# Designing a minibinder against recombination endonuclease VII

The target is recombination endonuclease VII, a nuclease that resolves branched DNA, though this sequence may cover just one domain. The site lies mostly on its C-terminal helices, with neighbouring loops and short strands.

Target sequence: MDKKEKKRLYDLEYRKRKEVIEREKRRKQSNEYKEQNKQILQKRRVKNHRNVKYNEWKKIGIKWDINHQDPYQMYLDNDKCSICNNDYKSGSDKQLDHDHLSGHIRGFVCRSCNSKMARYDNLRIRLCLDLHRYFHSK

The starting binder, an 84-residue helical protein: MSEEDKELFIEIIERIRELVEEGKTPDEILDALQEEYGERAYDVFAGLLAISEEDYRFLVKIFVLEIKNGDYEGVMKEAESLFS

All structures and binding outcomes here are computed, and none is measured. Each variant is compared with the current lead, initially the starting binder, and its substitutions carry forward only if it takes over. Substitutions come in pairs, so assigning credit to either is an inference.

## Helix 4 and its flanking contacts

Were the binder to take on proline 26 to lysine and valine 75 to threonine, the predicted result would be a large loss of binding. Binder Pro26 only grazes target Ser82, while Val75 in helix 5 rests against target Arg124. The variant has no reliable pose, so the cause could be the added polarity, an altered fold or both.

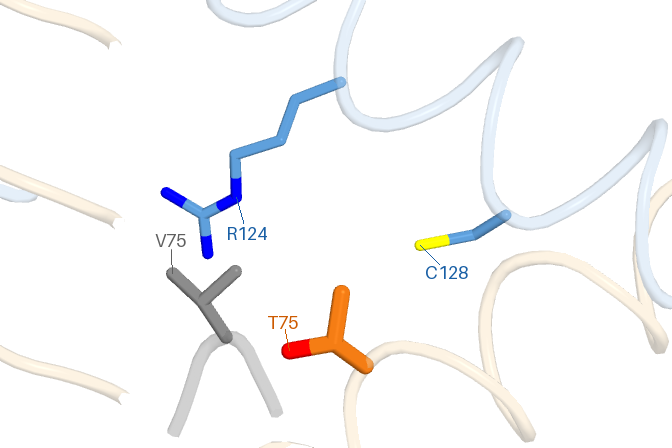
Valine 75 to threonine, overlaid on the lead's pose near target Arg124 and Cys128, with the old side chain gray, the new one orange and target residues blue. These views use one predicted model apiece and draw its polar contacts as dashes; some don't hold up in repeat predictions, and the text doesn't count them.

For the variant with phenylalanine 9 to methionine and glutamate 66 to methionine, binding probably deteriorates sharply. In the lead, Phe9 of helix 1 lies against target Leu127 and Leu131, and Glu66 of helix 4 forms a salt bridge with target Arg106. Methionine cannot make that bridge, which may explain why no convincing complex emerges.

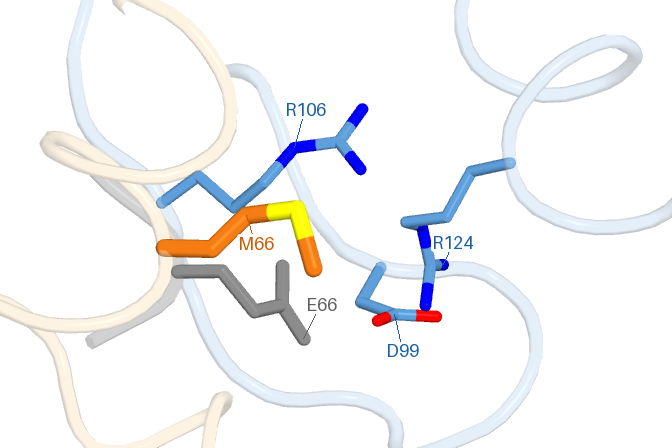
Glutamate 66 to methionine, with target Asp99, Arg106 and Arg124.

Changing leucine 48 to phenylalanine and lysine 61 to glutamine is predicted to hurt binding badly. Binder Leu48 in helix 3 touches target Leu127, and Lys61 in helix 4 leans on target Ile83 and hydrogen-bonds to its backbone. The ring might crowd its neighbours, but the docking is too uncertain to tell.

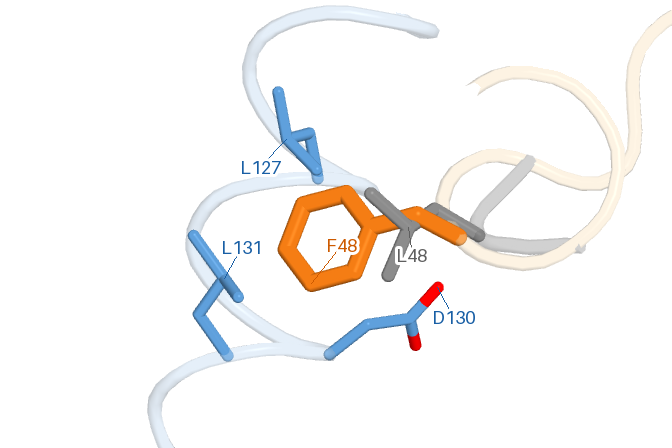
Leucine 48 to phenylalanine, overlaid on the lead's pose near target Leu127, Asp130 and Leu131.

With aspartate 55 to glutamate and glutamate 78 to methionine, the computed call is much weaker binding. Binder Asp55 in helix 4 pairs with target Arg119 and hydrogen-bonds to Tyr120, while binder Glu78 has no lasting target contact. The variant finds no dependable pose even though position 55 keeps its charge, and the contacts do not explain why.

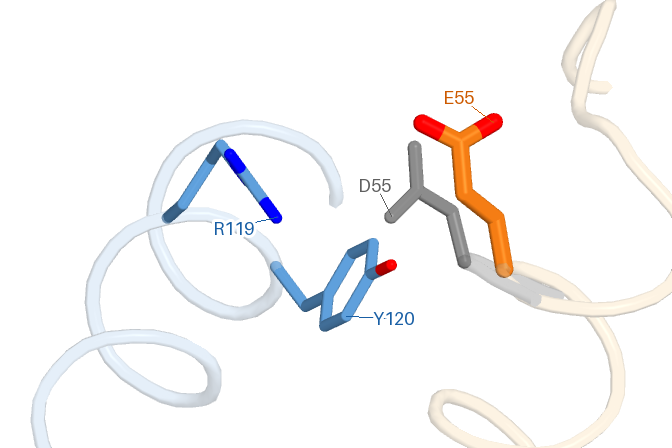
Aspartate 55 to glutamate, with target Arg119 and Tyr120.

The predicted interface for isoleucine 62 to tyrosine with glutamate 66 to methionine is likely worse than the current lead's. Binder Ile62 sits against target Met117 and Tyr120, where a tyrosine may be too bulky. The salt bridge from position 66 is also removed, and the variant's placement is uncertain.

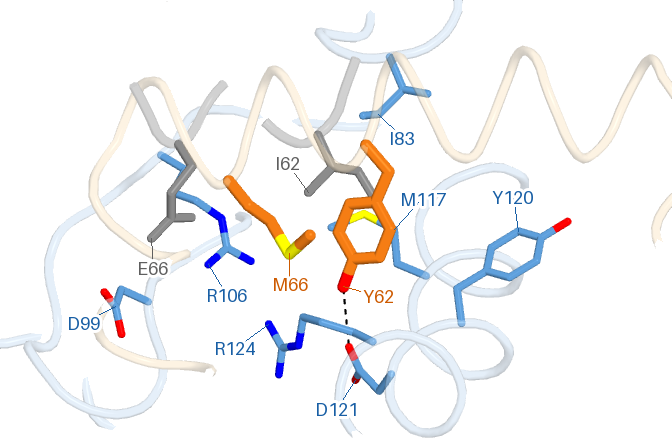
Isoleucine 62 to tyrosine and glutamate 66 to methionine, with target Arg106, Met117, Tyr120 and Arg124.

Were aspartate 71 changed to asparagine and phenylalanine 83 to leucine, binding would be expected to fall steeply. Binder Asp71, in a loop, touches target His104 and lies near target Asp99, while binder Phe83 makes no consistent contact. Removing a like-charge pairing looks helpful on paper, so the contacts leave this poorly docked variant unexplained.

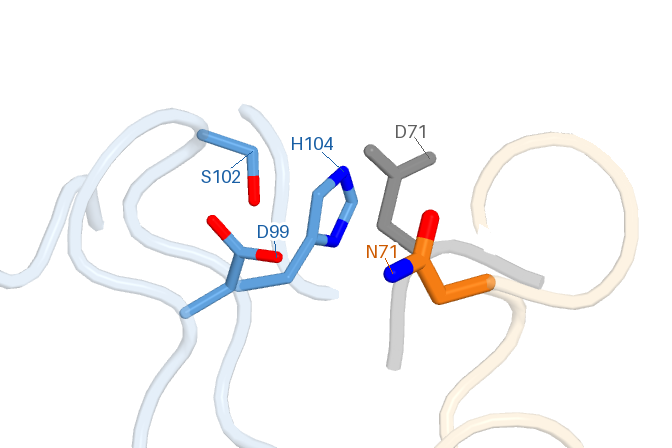
Aspartate 71 to asparagine, overlaid on the lead's pose near target Asp99, Ser102 and His104.

## Along the target's C-terminal helices

For alanine 50 to lysine with alanine 79 to isoleucine, binding probably stays about the same, so the lead stands. Binder Ala79 merely brushes target Cys128, and neither new side chain holds a contact. Binder Leu48 gains target Leu131, while a few contacts elsewhere lapse, including the salt bridge from binder Glu3 to target Lys138.

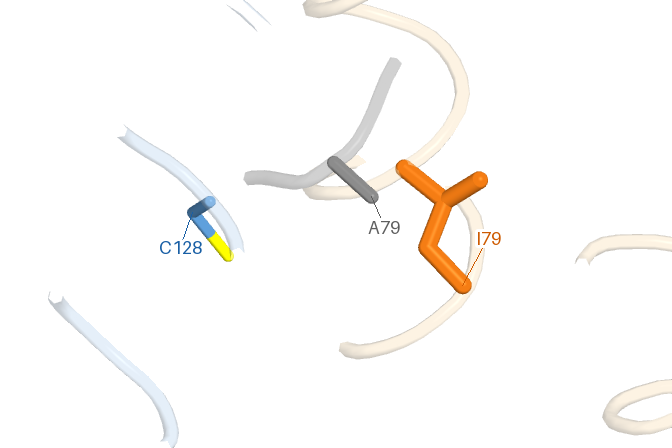
Alanine 79 to isoleucine, with target Cys128.

Changing lysine 6 to tyrosine and isoleucine 62 to alanine is predicted to help binding. Binder Lys6 has no regular partner, whereas Tyr6 gives helix 1 an aromatic contact with target Tyr134. Binder Ala62 still touches target Met117 and Tyr120, and its small size may let helix 4 settle differently. Binder Glu66 gains a hydrogen bond to target Tyr120, while Asp55 and Lys61 lose theirs to the target. This variant becomes the current lead.

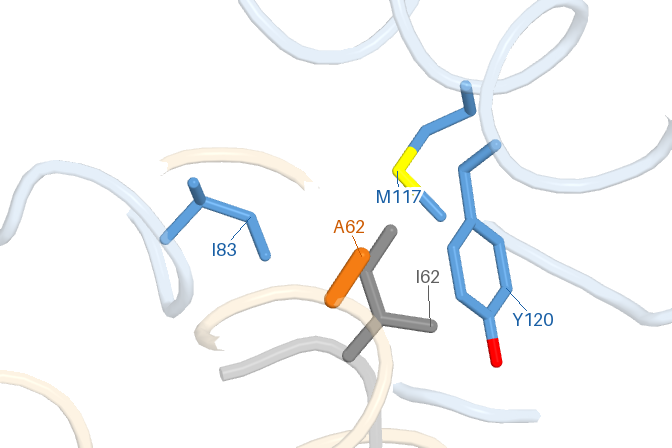
Isoleucine 62 to alanine, with target Ile83, Met117 and Tyr120.

With leucine 59 to phenylalanine and alanine 79 to isoleucine, the computed call is improved binding. Binder Phe59 in helix 4 keeps the leucine's contacts with target Tyr120 and Leu123, and its broader ring plausibly covers them better. Binder Glu66 now also packs against target Tyr120 and Arg124. Position 79 loses its contact with target Cys128, making Phe59 the likelier contributor. Both substitutions carry forward.

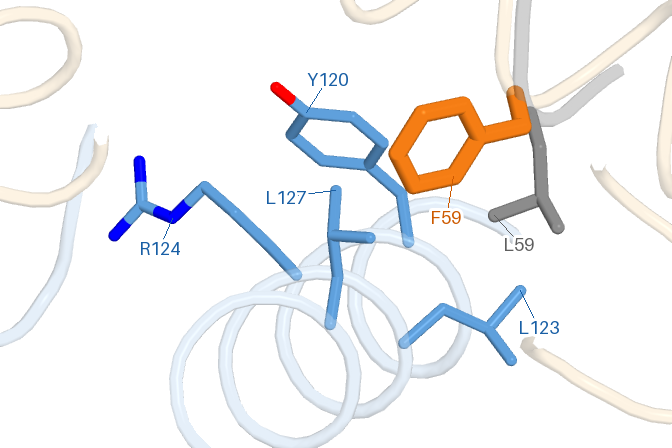
Leucine 59 to phenylalanine, with target Tyr120, Leu123, Arg124 and Leu127.

The modelled interface for leucine 49 to phenylalanine with leucine 82 to alanine is likely poorer than the current lead's. Binder residue 49, in helix 3, keeps its backbone hydrogen bond to target Arg126, but the ring leaves Leu123 and shifts toward Asp130 and Leu131. Shortening binder Leu82 gives up target His132 and Phe135. Either change could loosen the nonpolar fit.

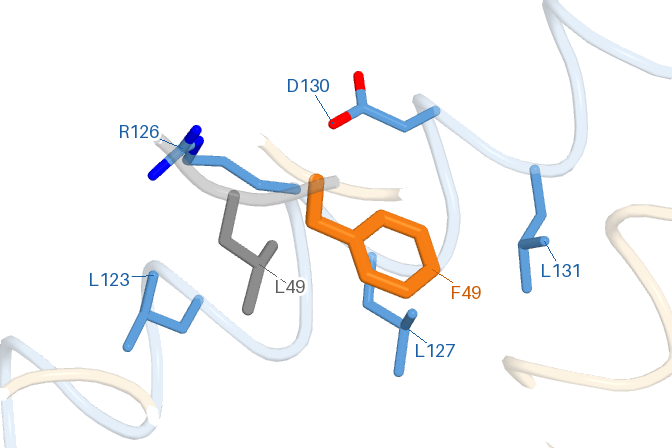
Leucine 49 to phenylalanine, with target Leu123, Arg126, Leu127, Asp130 and Leu131.

Were the binder to take on tyrosine 6 to phenylalanine and leucine 65 to aspartate, a large loss of binding would be expected. Binder Phe6 retains the tyrosine's contacts with target Leu131 and Tyr134, so suspicion falls on position 65 in helix 4. Its leucine nestles against target Ser82, Ile83 and Arg106, whereas aspartate loses Arg106 and brings a negative charge near target Asp97. Binder Asn69 also loses its hydrogen bond to the target Arg106 backbone.

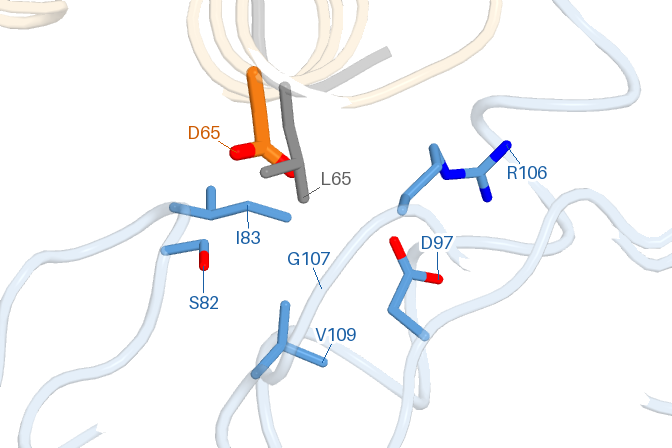
Leucine 65 to aspartate, with target Ser82, Ile83, Asp97 and Arg106.

For tyrosine 6 to proline with aspartate 55 to glutamine, binding probably persists about unchanged, and the lead stays. Binder Pro6 still meets target Tyr134, though not Leu131, and Gln55 replaces the salt bridge to target Arg119 with a hydrogen bond. Unless the effects cancel, neither a ring at 6 nor a charge at 55 seems essential.

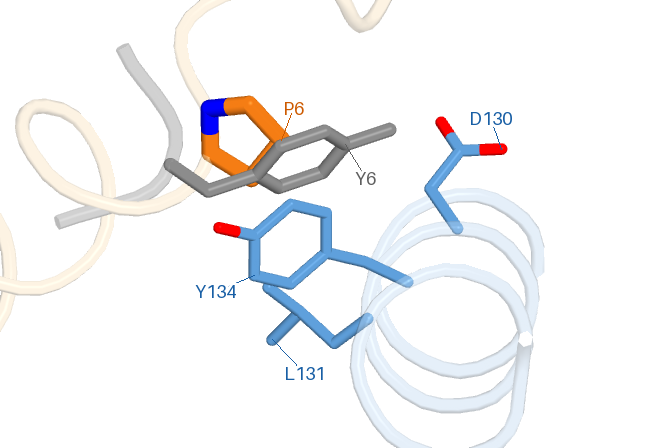
Tyrosine 6 to proline, with target Asp130, Leu131 and Tyr134.

## Helix 4 and the target's Arg106 region

Changing glutamate 3 to leucine and glutamate 66 to asparagine is predicted to hurt binding severely. In the lead, binder Glu3 pairs with target Lys138, while Glu66 bridges to target Arg124, hydrogen-bonds to Tyr120 and touches Arg106. The variant has no trustworthy pose. Since the Glu3 bridge has lapsed before at no apparent cost, the shorter, neutral side chain at 66 is the stronger suspect.

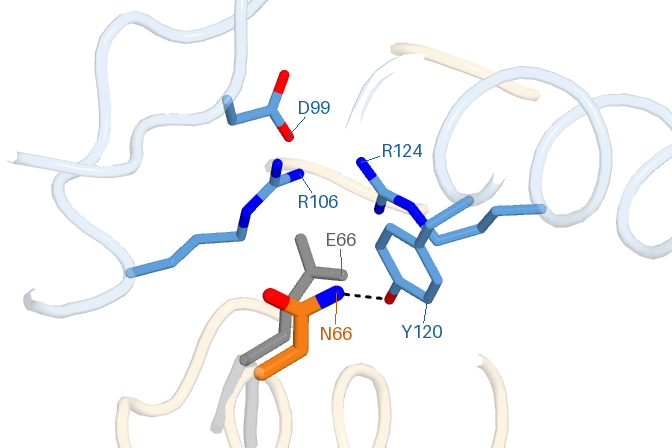
Glutamate 66 to asparagine, with target Asp99, Arg106, Tyr120 and Arg124.

With phenylalanine 58 to tyrosine and lysine 61 to valine, the computed call is far weaker binding. Binder Phe58 in helix 4 sits among target Ile83, Cys113, Lys116 and Met117, and Lys61 also covers Ile83. A hydroxyl may be hard to bury there, and valine is short and less suited to a helix. With no settled pose, both explanations remain tentative.

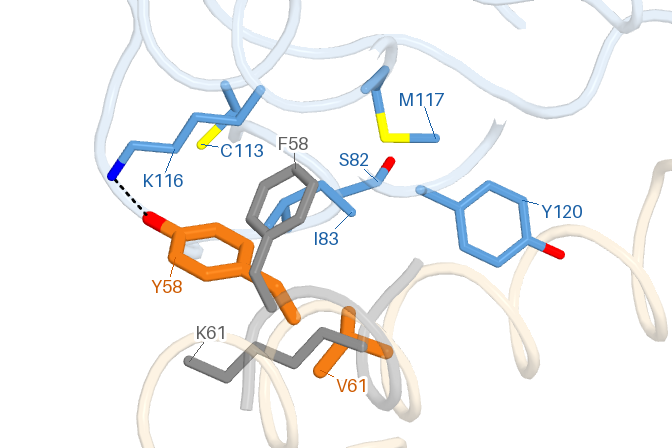
Phenylalanine 58 to tyrosine and lysine 61 to valine, with target Ile83, Cys113, Lys116 and Met117.

The predicted interface for glutamate 66 to lysine with glycine 70 to tryptophan is likely much worse than the current lead's. Lysine would put a positive charge beside target Arg106 and Arg124. Binder Gly70 only skims target His104, Ile105 and Arg106, and tryptophan could clash there or distort the binder's loop. No credible docking is found.

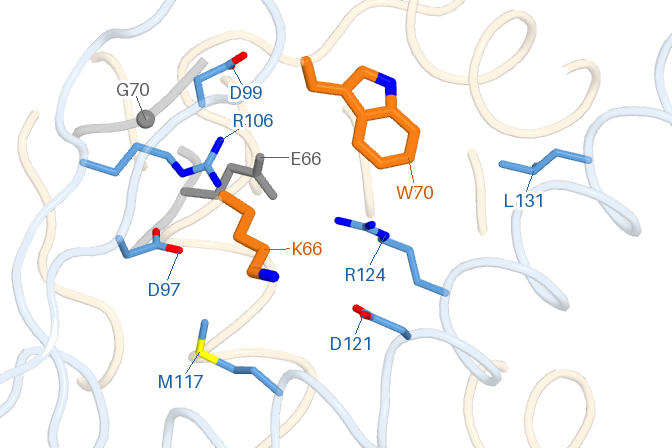
Glutamate 66 to lysine and glycine 70 to tryptophan, with target Asp99, Arg106 and Arg124.

Were asparagine 69 changed to aspartate and valine 75 to glutamate, the expected result would be a loss of binding. Binder Asn69 hydrogen-bonds to the backbone of target Arg106, but aspartate, lacking the amide donor, makes only glancing contact. Binder Glu75 gains a salt bridge to target Arg124 yet also presses against Asp99. The new bridge apparently cannot offset those costs.

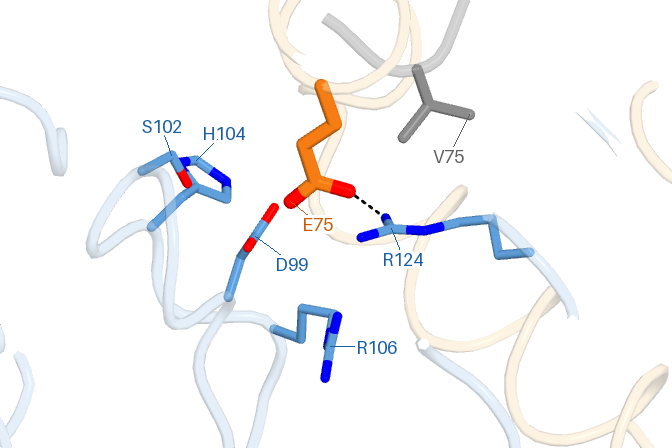
Valine 75 to glutamate, with target Asp99, His104, Arg106 and Arg124.

## Around the target's Tyr120 and Leu127

For phenylalanine 9 to leucine with aspartate 55 to glutamate, binding probably improves. Binder Leu9 keeps target Leu127 and Leu131, Glu55 keeps the salt bridge to target Arg119, and binder Phe59 gains contact with target Arg124. So little changes that a subtle adjustment of fit is the best guess. Glu55 also featured in a much poorer variant, so its partner substitution or background evidently matters. This becomes the current lead.

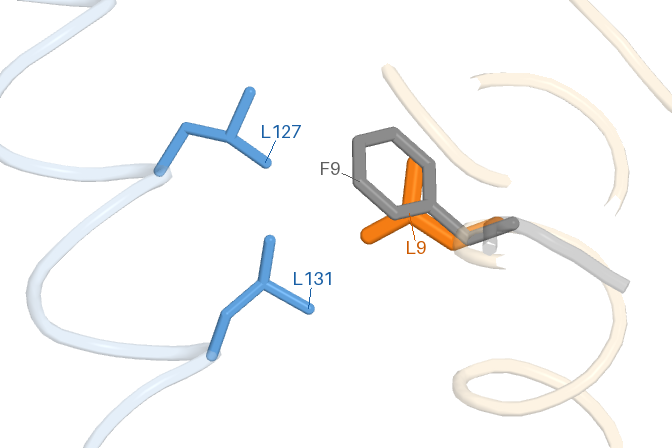
Phenylalanine 9 to leucine, with target Leu127 and Leu131.

Changing leucine 49 to asparagine and phenylalanine 59 to alanine is predicted to hurt binding greatly. Binder Asn49 keeps target Leu123 but loses Leu127 and the backbone hydrogen bond to Arg126. Binder Phe59 spans target Tyr120, Leu123, Arg124 and Leu127, whereas alanine scarcely reaches the first two. Together they likely strip much of the nonpolar cover from this patch.

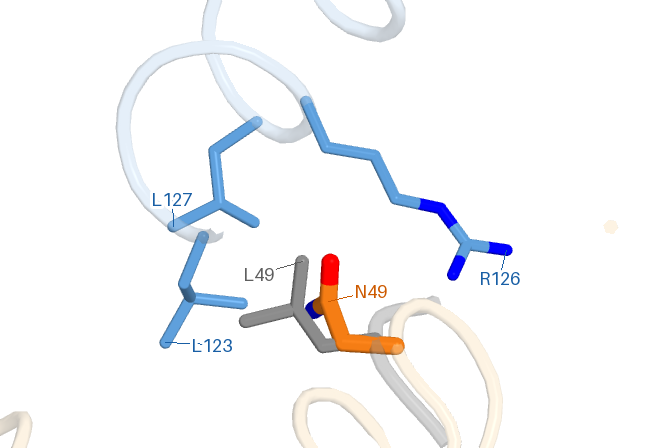
Leucine 49 to asparagine, with target Leu123, Arg126 and Leu127.

With glutamate 66 to leucine and glutamate 78 to glutamine, the computed call is weakened binding. Binder Leu66 still touches target Arg124 but forfeits the salt bridges to Arg106 and Arg124 and the hydrogen bond to Tyr120. Binder Gln78 gains contact with target Leu101 and Ser102, including a hydrogen bond to the Leu101 backbone, which seemingly does not compensate.

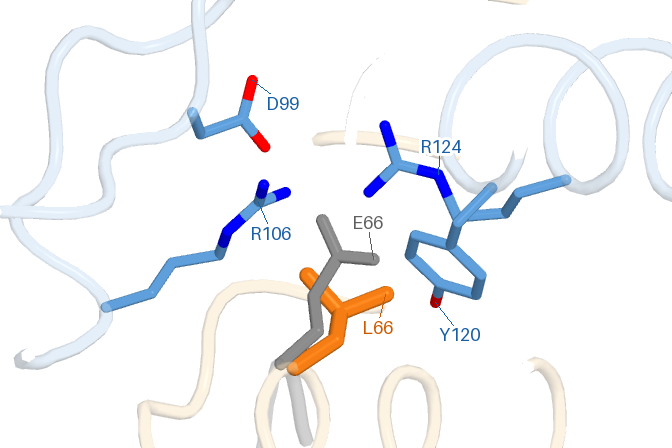
Glutamate 66 to leucine, with target Asp99, Arg106, Tyr120 and Arg124.

## The interface as a whole

The best design carries lysine 6 to tyrosine, phenylalanine 9 to leucine, aspartate 55 to glutamate, leucine 59 to phenylalanine, isoleucine 62 to alanine and alanine 79 to isoleucine. Its predicted binding is far better than the starting binder's, and its interface is modelled with confidence.

Its sequence: MSEEDYELLIEIIERIRELVEEGKTPDEILDALQEEYGERAYDVFAGLLAISEEEYRFFVKAFVLEIKNGDYEGVMKEIESLFS

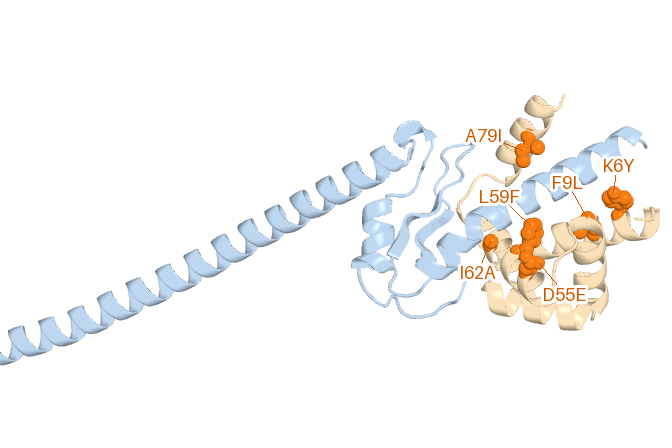
The final complex, with the target pale blue, the binder pale orange and the side chains that differ from the start as orange spheres.

The predictions favor nonpolar cover along the target's helices: binder Leu9, Leu48 and Leu49 on target Leu127, and Phe59 across target Tyr120, Leu123 and Arg124. Binder helix 4 carries much of the interface, with Phe58 and Leu65 against target Ile83, Lys61 alongside, and a small residue at 62 facing target Met117 and Tyr120.

Among polar contacts, they favor glutamate at binder position 66, between target Arg106 and Arg124. Every variant replacing it fares worse, though each carries a second substitution. Binder Asn69 suits the target Arg106 backbone, while position 55 seems to accept an acid or an amide opposite target Arg119. Position 6, by target Tyr134, also appears tolerant.

The predictions argue against new acids at binder positions 65, 69 and 75, around the target's Asp97, Asp99 and Arg106 region. They also discourage a bulky ring at 62, an aromatic or polar replacement for Leu49, and a small side chain at 59.